The surface in question is a patch of strands and loops, with greasy side chains across the middle and charged ones around the rim. It belongs to an HNH endonuclease signature motif containing protein from Corynebacterium, and the sequence here may be just one domain of it. The binder is a 120-residue nanobody that lays all three of its CDR loops on this patch.

Target sequence: MDQAAMRVSPAYSTPPLIGAYVEGRDGVCRWPGCNRPAFSCQKDHRIDFSEGGKTTAGNLASLCQHHHNIKTDRSAFYIMDPHSGDIVWLFQDGRWEYDEPQGPLATKNKNWALTVAQAIAARRRNAAKERTDT

Starting nanobody: EVQLVESGGGLVQPGGSLRLSCTTSTSFRLVYNMGWYRQAPGKQRELVASIFIFGSTDYADSMKGRFTISRDNARNTVFLEMNNLTTEDTAVYYCNAQVVNVRGDESDYWGQGTQVTVSS

Predicted structure:
């Protein structure tokens, strides 16, 4: 799972392993206040693929179709920290808002072993809790 | 338009400390990187330190940990703490702000400069 954060794909489409990591990091659509689950979102390239942006976890953010369209139409723009996945959105009216990834794989100052294992197990199904890395 | 207001310069004795601040005001733009450069008489302008909106920093090697950059994102304000100053730190210090608009267009802006003089 952690190796997916470092993978690079030369293709525009997101390989399943990179996509799973991005979903686990984001939890929900990265538009501030949106609750659409990340697994039902598109993976948006922070730096457009046509502009040389790579398909990596640090260059991908989960956006639901609605908010992906708004970003693609240039009605909003975001900057993302490729390491943490933190995002700042800039809107046409000059407002900006801060958004943090909300998924169990997000980098946080938490009890990582317990919190991540519990979140993954609850979210993905009756997955074994013993998947926690120690 | 983007405007930068620098403060905190002045005269200080060797071994002393100063804190520079720079506030960027802008509409419809996001300030994603801010920093400090300096220019001593007869020398080229050089990077002192810069800080990304998410906190990662870049320091010129010659600052050797004597200087610390920090940032208040809510106020678009960057600070430079300068400690253990020497006469070789005497220069005009310039604030730099890198901004982006909603379309993704990037541009740079500079302050007028603030004089720092280290002299006994």
């Amino acid at each position: 799972m952690d190796q997916a954060a470092m993978r690079v794909s030369p293709a525009y489409s997101t390989p399943p392993l990179i996509g799973a990591y991005v979903e686990g990091r984001d939890g929900v659509c990265r538009w501030p206040g949106c609750n659409r689950p990340a697994f039902s979102c598109q993976k948006d390239h922070r730096i457009d693929f046509s502009e040389g942006g790579k398909t990596t976890a640090g260059n991908l953010a989960s956006l639901c179709q609605h908010h992906h369209n708004i970003k693609t139409d240039r009605s909003a723009f975001y900057i993302m920290d490729p390491h943490s996945g933190d995002i700042v959105w800039l809107f046409q009216d000059g407002r900006w808002e801060y958004d943090e990834p909300q998924g169990p794989l997000a980098t946080k100052n938490k009890n990582w072993a317990l919190t991540v294992a519990q979140a993954i197990a609850a979210r993905r199904r009756n997955a074994a809790k013993e998947r926690t890395d120690t | 338009e983007v405007q930068l207001v620098e403060s905190g310069g002045g005269l200080v004795q060797p071994g002393g400390s100063l804190r520079l601040s720079c506030t960027t005001s802008t509409s419809f733009r996001l300030v994603y990187n801010m920093g400090w450069y300096r220019q001593a008489p007869g020398k080229q302008r050089e990077l002192v330190a810069s800080i990304f909106i998410f906190g990662s920093t870049d320091y010129a090697d010659s600052m050797k940990g004597r200087f610390t950059i920090s940032r208040d994102n809510a106020r678009n304000t960057v600070f430079l703490e300068m400690n253990n100053l020497t006469t070789e730190d005497t220069a005009v210090y310039y604030c730099n702000a890198q901004v982006v608009n909603v379309r993704g267009d990037e541009s740079d802006y500079w302050g007028q400069g603030t004089q720092v003089t280290v002299s006994s």

Every structure and outcome below is computed, and none is measured. Numbering runs sequentially along each chain, without an antibody numbering scheme. A script picks the swaps, and each mutant is built from and compared with the best design so far, which we call the baseline.

At the start, the nanobody's CDR1 sets Leu30 on the target's Ile79, Val88, Leu90 and Trp96, with its Phe28 beside the target's Asp93 and Gly94. CDR2 adds Phe52, Ile53 and Phe54 around the target's Ile79 and Val88. CDR3 rests Val100 on the target's Phe77 and Ile79, and Val102 near the target's Ala76 and Leu90.

The first mutant takes asparagine 101 to isoleucine and arginine 103 to aspartate, both in CDR3, and in the model this appears to compromise binding severely. In the baseline, Asn101 only grazes the target's Phe77 and Leu90, while Arg103 lies against the target's Arg74, one positive charge beside another. Aspartate looks like a natural partner for Arg74, yet the mutant has no reliable pose, so there are no new contacts to read. Either swap could be responsible.

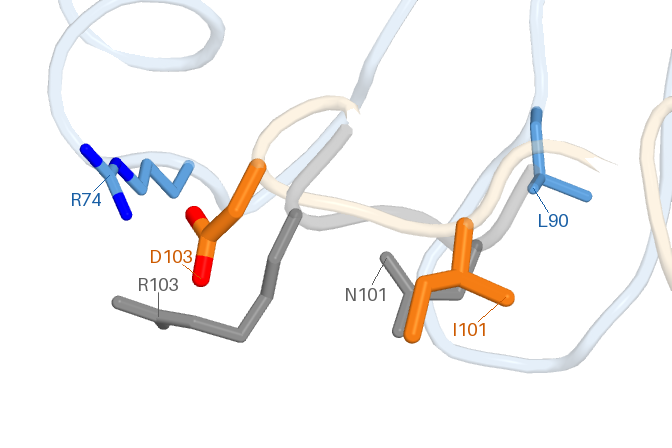
Arginine 103 to aspartate and asparagine 101 to isoleucine, laid onto the baseline pose near the target's Arg74 and Leu90, with old side chains in gray, new ones in orange and target residues in blue. Here and below, any dashes link polar atoms that lie close in one sampled model; the text goes by what most predictions agree on, which may be fewer bonds.

Swapping arginine 103 to methionine on its own gives a mutant that behaves as a weaker binder in the prediction. Methionine removes the like charge, still lies against the target's Arg74 and adds a backbone hydrogen bond to it. The nanobody's Phe54 also gains a backbone hydrogen bond, to the target's Trp112. These contacts do not explain the loss, and Arg103 stays.

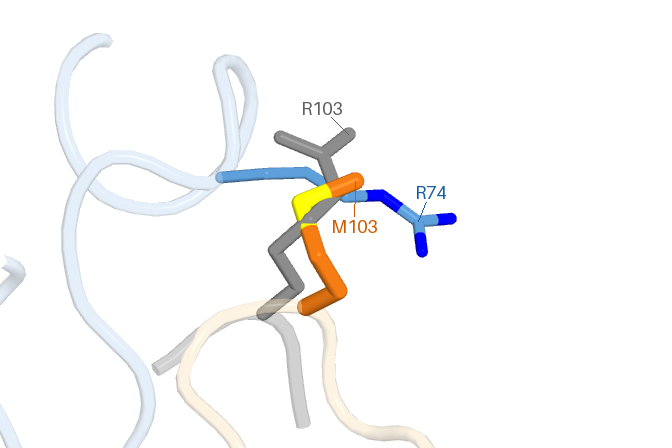
Arginine 103 to methionine, beside the target's Arg74.

Next is isoleucine 53 to lysine in CDR2, and modelled binding drops steeply. Ile53 rests on the target's Val88, part of the greasy strand surface, whereas the lysine mutant cannot be placed with confidence. The likely trouble is that a charged amine gives up favorable contact with water here and gets little in return.

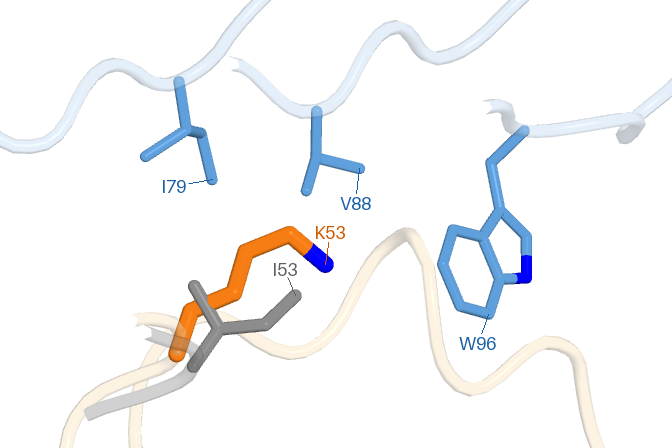
Isoleucine 53 to lysine, laid onto the baseline pose with the target's Ile79, Val88 and Trp96.

With phenylalanine 54 to leucine and asparagine 101 to serine, predicted engagement with the target fades. Phe54 spreads over the target's Ile79, Met80, Asp81, Asp86, Ile87 and Val88. Leucine keeps Val88 but otherwise meets Tyr98 and Trp112 as the pose shifts. The nanobody's Phe28 loses the target's Gly94, and its Leu30 loses Ile79. Ser101 skims the same residues as the asparagine did, so the missing ring is the more plausible cause, though the pair cannot be separated.

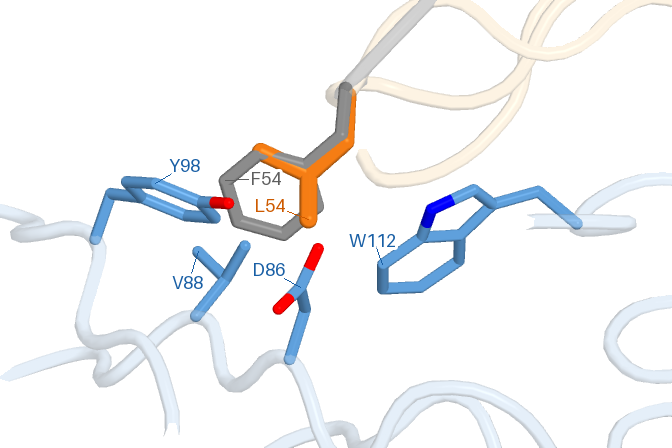
Phenylalanine 54 to leucine, with the target's Asp86, Val88, Tyr98 and Trp112.

For phenylalanine 52 to asparagine in CDR2, together with aspartate 108 to glutamate in CDR3, the bottom line is improved predicted binding. Phe52 leans on the target's Ile79, while the smaller, polar asparagine makes no lasting contact. Position 108 has no stable partner on the target before or after. Losing a bulky ring may let CDR2 settle more comfortably, but the contacts offer no clear reason and neither swap can claim the credit. Both go into the new baseline.

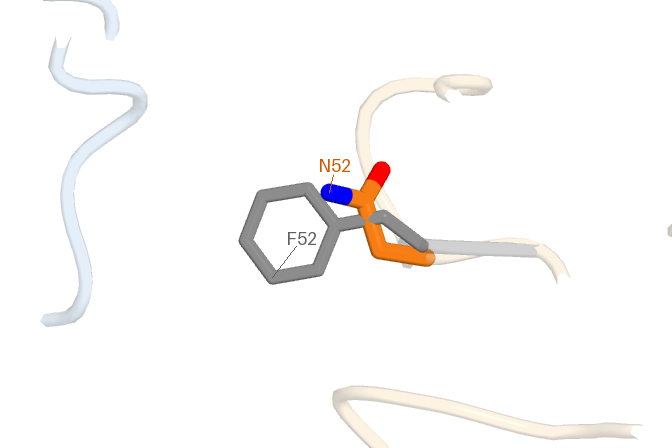
Phenylalanine 52 to asparagine, with no target residue near enough to draw.

In the model, isoleucine 53 to phenylalanine appears to boost binding. In this baseline, Ile53 touches the target's Val88 and Trp96, and the ring keeps both while reaching Ile79. The nanobody's Phe54 trades the target's Trp112 for Tyr98, and its Val102 lets go of Phe91. Taken with the lysine result, this suggests that the strand surface prefers a broad, nonpolar partner. Phe53 is carried forward.

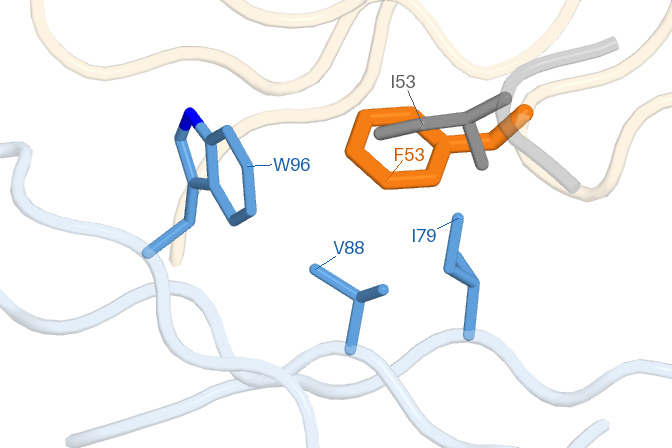
Isoleucine 53 to phenylalanine, with the target's Ile79, Val88 and Trp96.

The mutant with arginine 29 to lysine in CDR1 and arginine 103 to asparagine behaves as a much poorer binder in the prediction. Arg29 brushes the target's Leu90, and lysine loses even that. Asn103 makes a backbone hydrogen bond to the target's Arg74 but no longer packs against it. The pose also moves, taking the nanobody's Phe28 off the target's Gly94. The blame may be shared, but once again removing the like charge brings no net benefit.

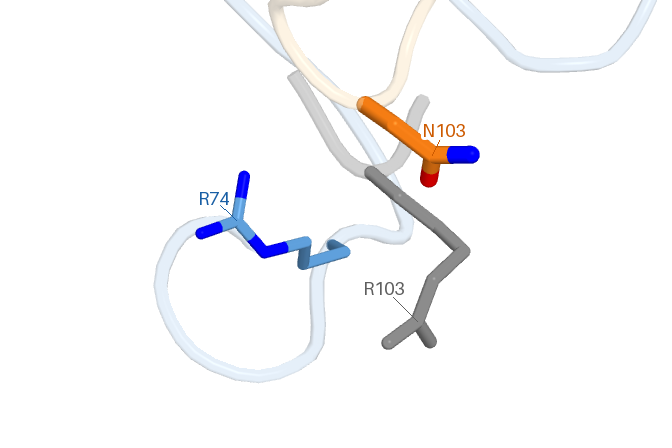
Arginine 103 to asparagine, beside the target's Arg74.

Try phenylalanine 54 to tyrosine with valine 102 to arginine, and computed binding falls sharply. Phe54 covers the target's surface around Ile79, Val88 and Tyr98, and Val102 nestles against its Ala76, Leu90 and Gln92. The mutant yields no trustworthy pose. One swap adds a hydroxyl to a well-packed ring and the other puts a long, charged side chain where a small greasy one sits, so either could spoil the fit.

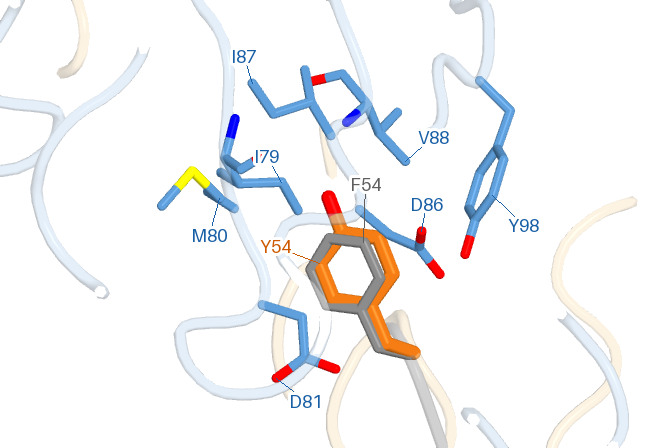
Phenylalanine 54 to tyrosine, laid onto the baseline pose with the target's Ile79, Met80, Asp81, Asp86, Ile87, Val88 and Tyr98.

With phenylalanine 53 to isoleucine and valine 100 to isoleucine, engagement likely fades a great deal. The baseline has Phe53 on the target's Ile79, Val88 and Trp96, and Val100 on its Phe77, while the mutant finds no dependable pose. Restoring Ile53 recreates the previous baseline, which did have one, so the additional damage points to Ile100. There may be no room for an extra carbon beside Phe77.

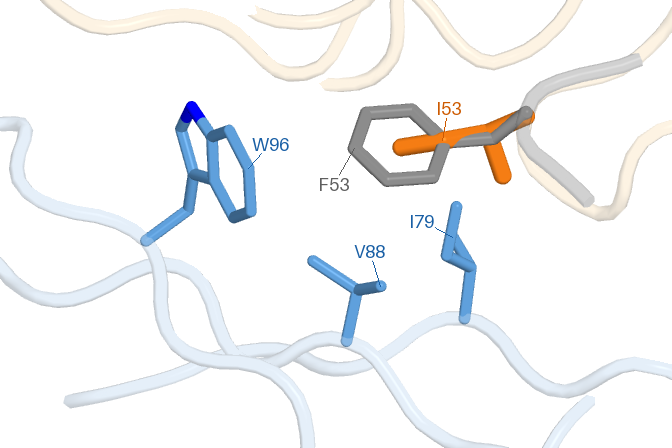
Phenylalanine 53 to isoleucine, laid onto the baseline pose with the target's Ile79, Val88 and Trp96.

The verdict on tyrosine 32 to leucine in CDR1, plus glutamine 98 to phenylalanine in CDR3, is stronger predicted binding. Tyr32 hardly reaches the target's Ile79, whereas leucine packs on both Ile79 and Val116. Gln98 has no regular contact, but the new ring lies on the target's Ala119, Ile120 and the side chain of Arg123. Those three and Val116 belong to a helix, whose nonpolar face suits both new residues.

The pose shifts as well. The nanobody's Asn33 now meets the target's Ile120, its Asn52 meets Val116, and its framework Tyr37 hydrogen bonds to Arg124. In exchange, its Leu30 leaves the target's Ile79, and its Phe53 leaves Ile79 and Val88. Covering the helix seems to be worth some lost strand contact, and both swaps join the baseline.

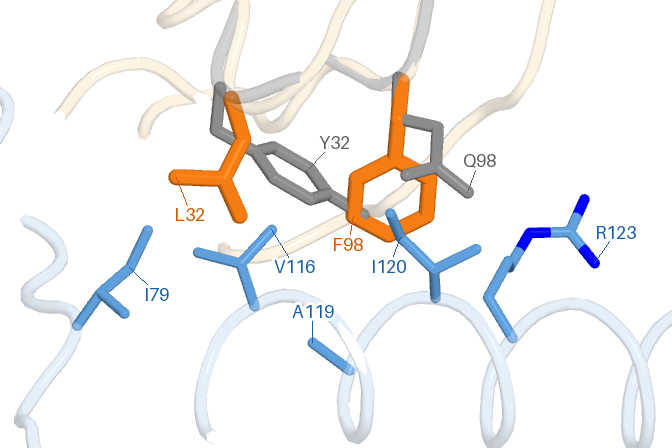
Glutamine 98 to phenylalanine and tyrosine 32 to leucine, with the target's Ile79, Val116, Ala119, Ile120 and Arg123.

Phenylalanine 98 to isoleucine appears to weaken binding in the model. Isoleucine holds none of the ring's contacts with the target's Ala119, Ile120 and Arg123. The nanobody's Leu32 and Phe54 also come off the target's Val116, and its Asn33 off Ile120, while its Leu30 and Phe53 recover their old strand contacts. This single swap suggests that Phe98 anchors the helix, and that being greasy is not enough without the ring's reach.

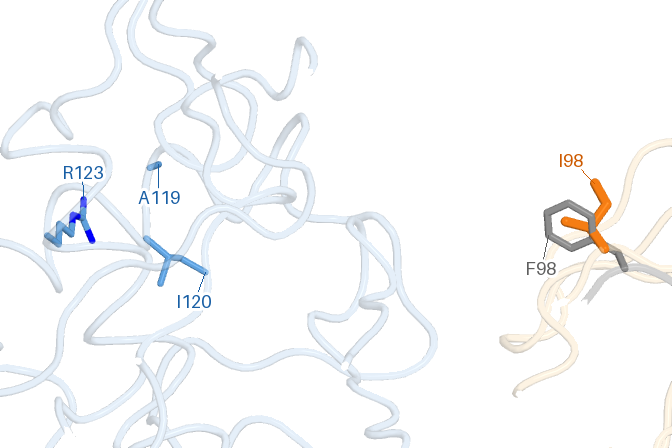
Phenylalanine 98 to isoleucine, with the target's Ala119, Ile120 and Arg123.

The asparagine 52 to histidine mutant comes out as a far weaker binder in the prediction. Asn52 touches the target's Val116. Histidine keeps that contact, adds Trp112 and Ala113, and hydrogen bonds to the backbone of Ala113. Extra contacts clearly do not guarantee a better design. They leave this result unexplained, though a ring may be awkward so close to the helix.

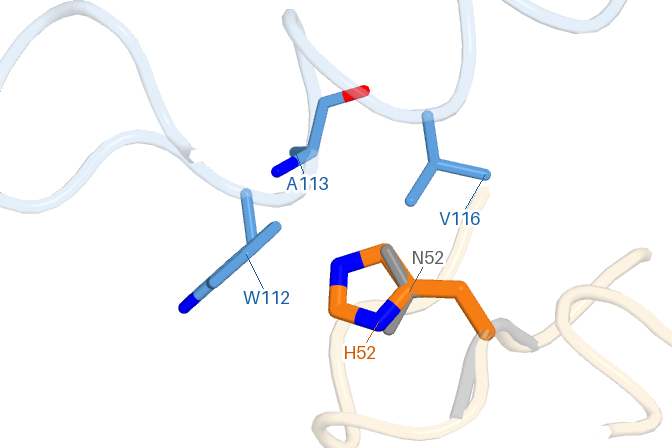
Asparagine 52 to histidine, with the target's Trp112, Ala113 and Val116.

Take asparagine 33 to tyrosine in CDR1 and asparagine 52 to aspartate, and modelled binding drops. Asn33 touches the target's Val116 and Ile120, but tyrosine keeps only Ile120. Asp52 stays on Val116, and the nanobody's Phe54 picks up the target's Ile79. A charge against valine could be costly, as could added bulk at 33, and this mutant cannot tell us which.

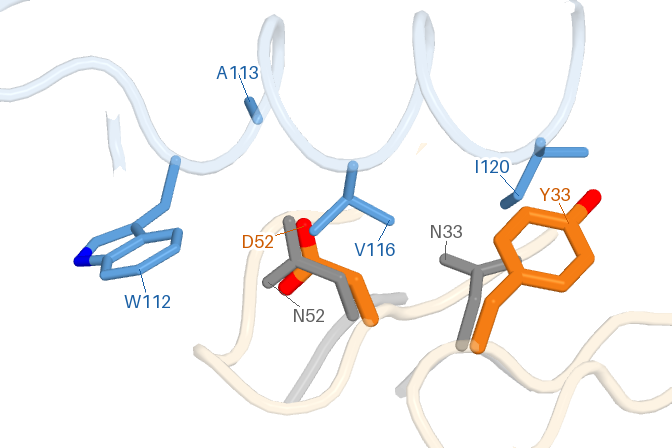
Asparagine 52 to aspartate and asparagine 33 to tyrosine, with the target's Trp112, Ala113, Val116 and Ile120.

With asparagine 96 to glutamine and arginine 103 to tryptophan, both in CDR3, engagement likely weakens. Position 96 makes only glancing contact with the target's Arg124 either way. Tryptophan packs on the target's Arg74 without the like charge, and aromatic rings often pair well with arginine. The contacts give no reason for the decline, and the baseline stands.

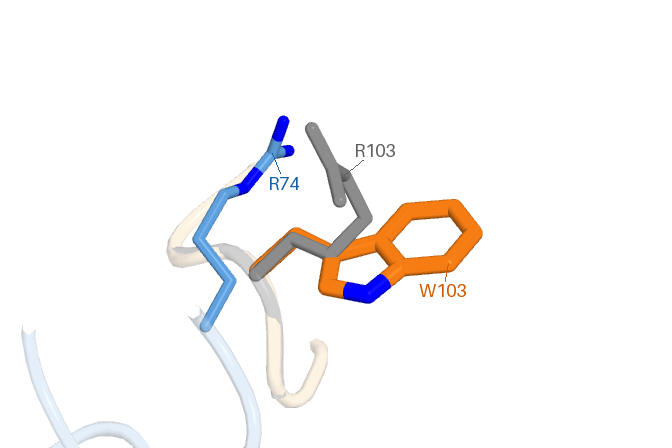
Arginine 103 to tryptophan, beside the target's Arg74.

For phenylalanine 28 to alanine in CDR1, the bottom line is that predicted binding is about unchanged. Phe28 rests on the target's Asp93, while alanine just skims its Leu90, Gln92 and Gly94. A ring against this polar loop apparently contributes little. With nothing gained, the baseline keeps Phe28.

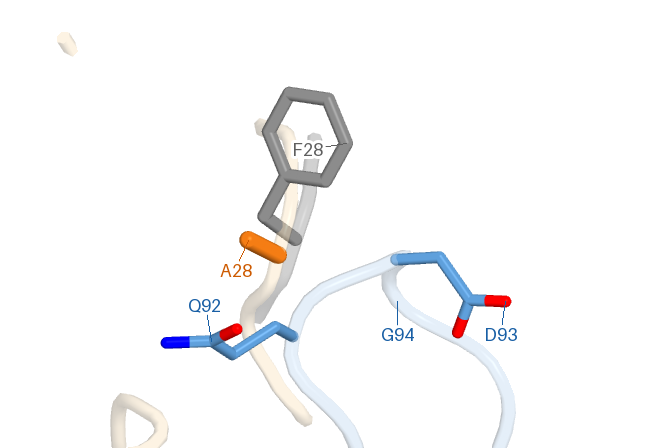
Phenylalanine 28 to alanine, with the target's Gln92, Asp93 and Gly94.

The best design overall carries tyrosine 32 to leucine, phenylalanine 52 to asparagine, isoleucine 53 to phenylalanine, glutamine 98 to phenylalanine and aspartate 108 to glutamate. It is predicted to bind far better than the start, with a confidently modelled interface. In this pose its Glu108, initially without a partner, forms a salt bridge with the target's Arg124, and its Glu106 makes a backbone hydrogen bond to the target's Arg123.

Final nanobody: EVQLVESGGGLVQPGGSLRLSCTTSTSFRLVLNMGWYRQAPGKQRELVASINFFGSTDYADSMKGRFTISRDNARNTVFLEMNNLTTEDTAVYYCNAFVVNVRGDESEYWGQGTQVTVSS

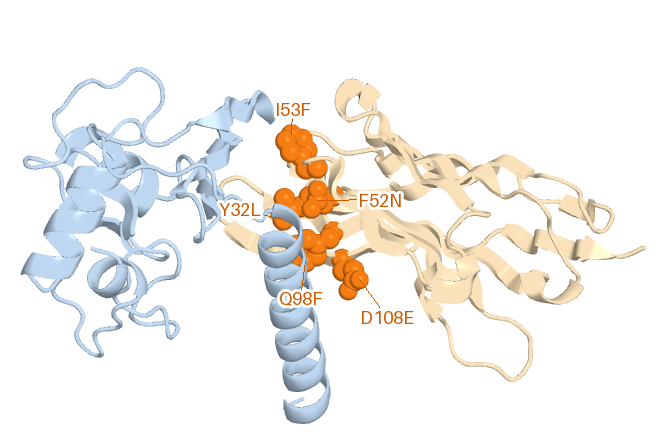
The final complex, with the target in pale blue, the nanobody in pale orange and the side chains that differ from the start as orange spheres.

The predictions favor a binder that covers both the target's greasy strands and its neighboring helix. On the strands, that means nonpolar side chains: Leu30 on the target's Val88, Leu90 and Trp96, Phe53 on its Trp96, and a compact Val100 on its Phe77. The nanobody's Leu32 and Phe54 span both surfaces, each reaching the target's Val116. On the helix, the clearest preference is for Phe98 over the target's Ala119, Ile120 and Arg123. Small, neutral asparagines at 33 and 52 sit alongside it, and Tyr37 and Glu108 provide polar partners for the target's Arg124.

The predictions argue against lysine at 53, histidine at 52 and isoleucine at 98 or 100. They also advise caution in replacing Phe54 or Val102, though those were changed only in paired swaps. The ring at 28 looks dispensable. Arg103 is best left in place despite facing the target's Arg74, since every mutant that replaces it is predicted to bind less well.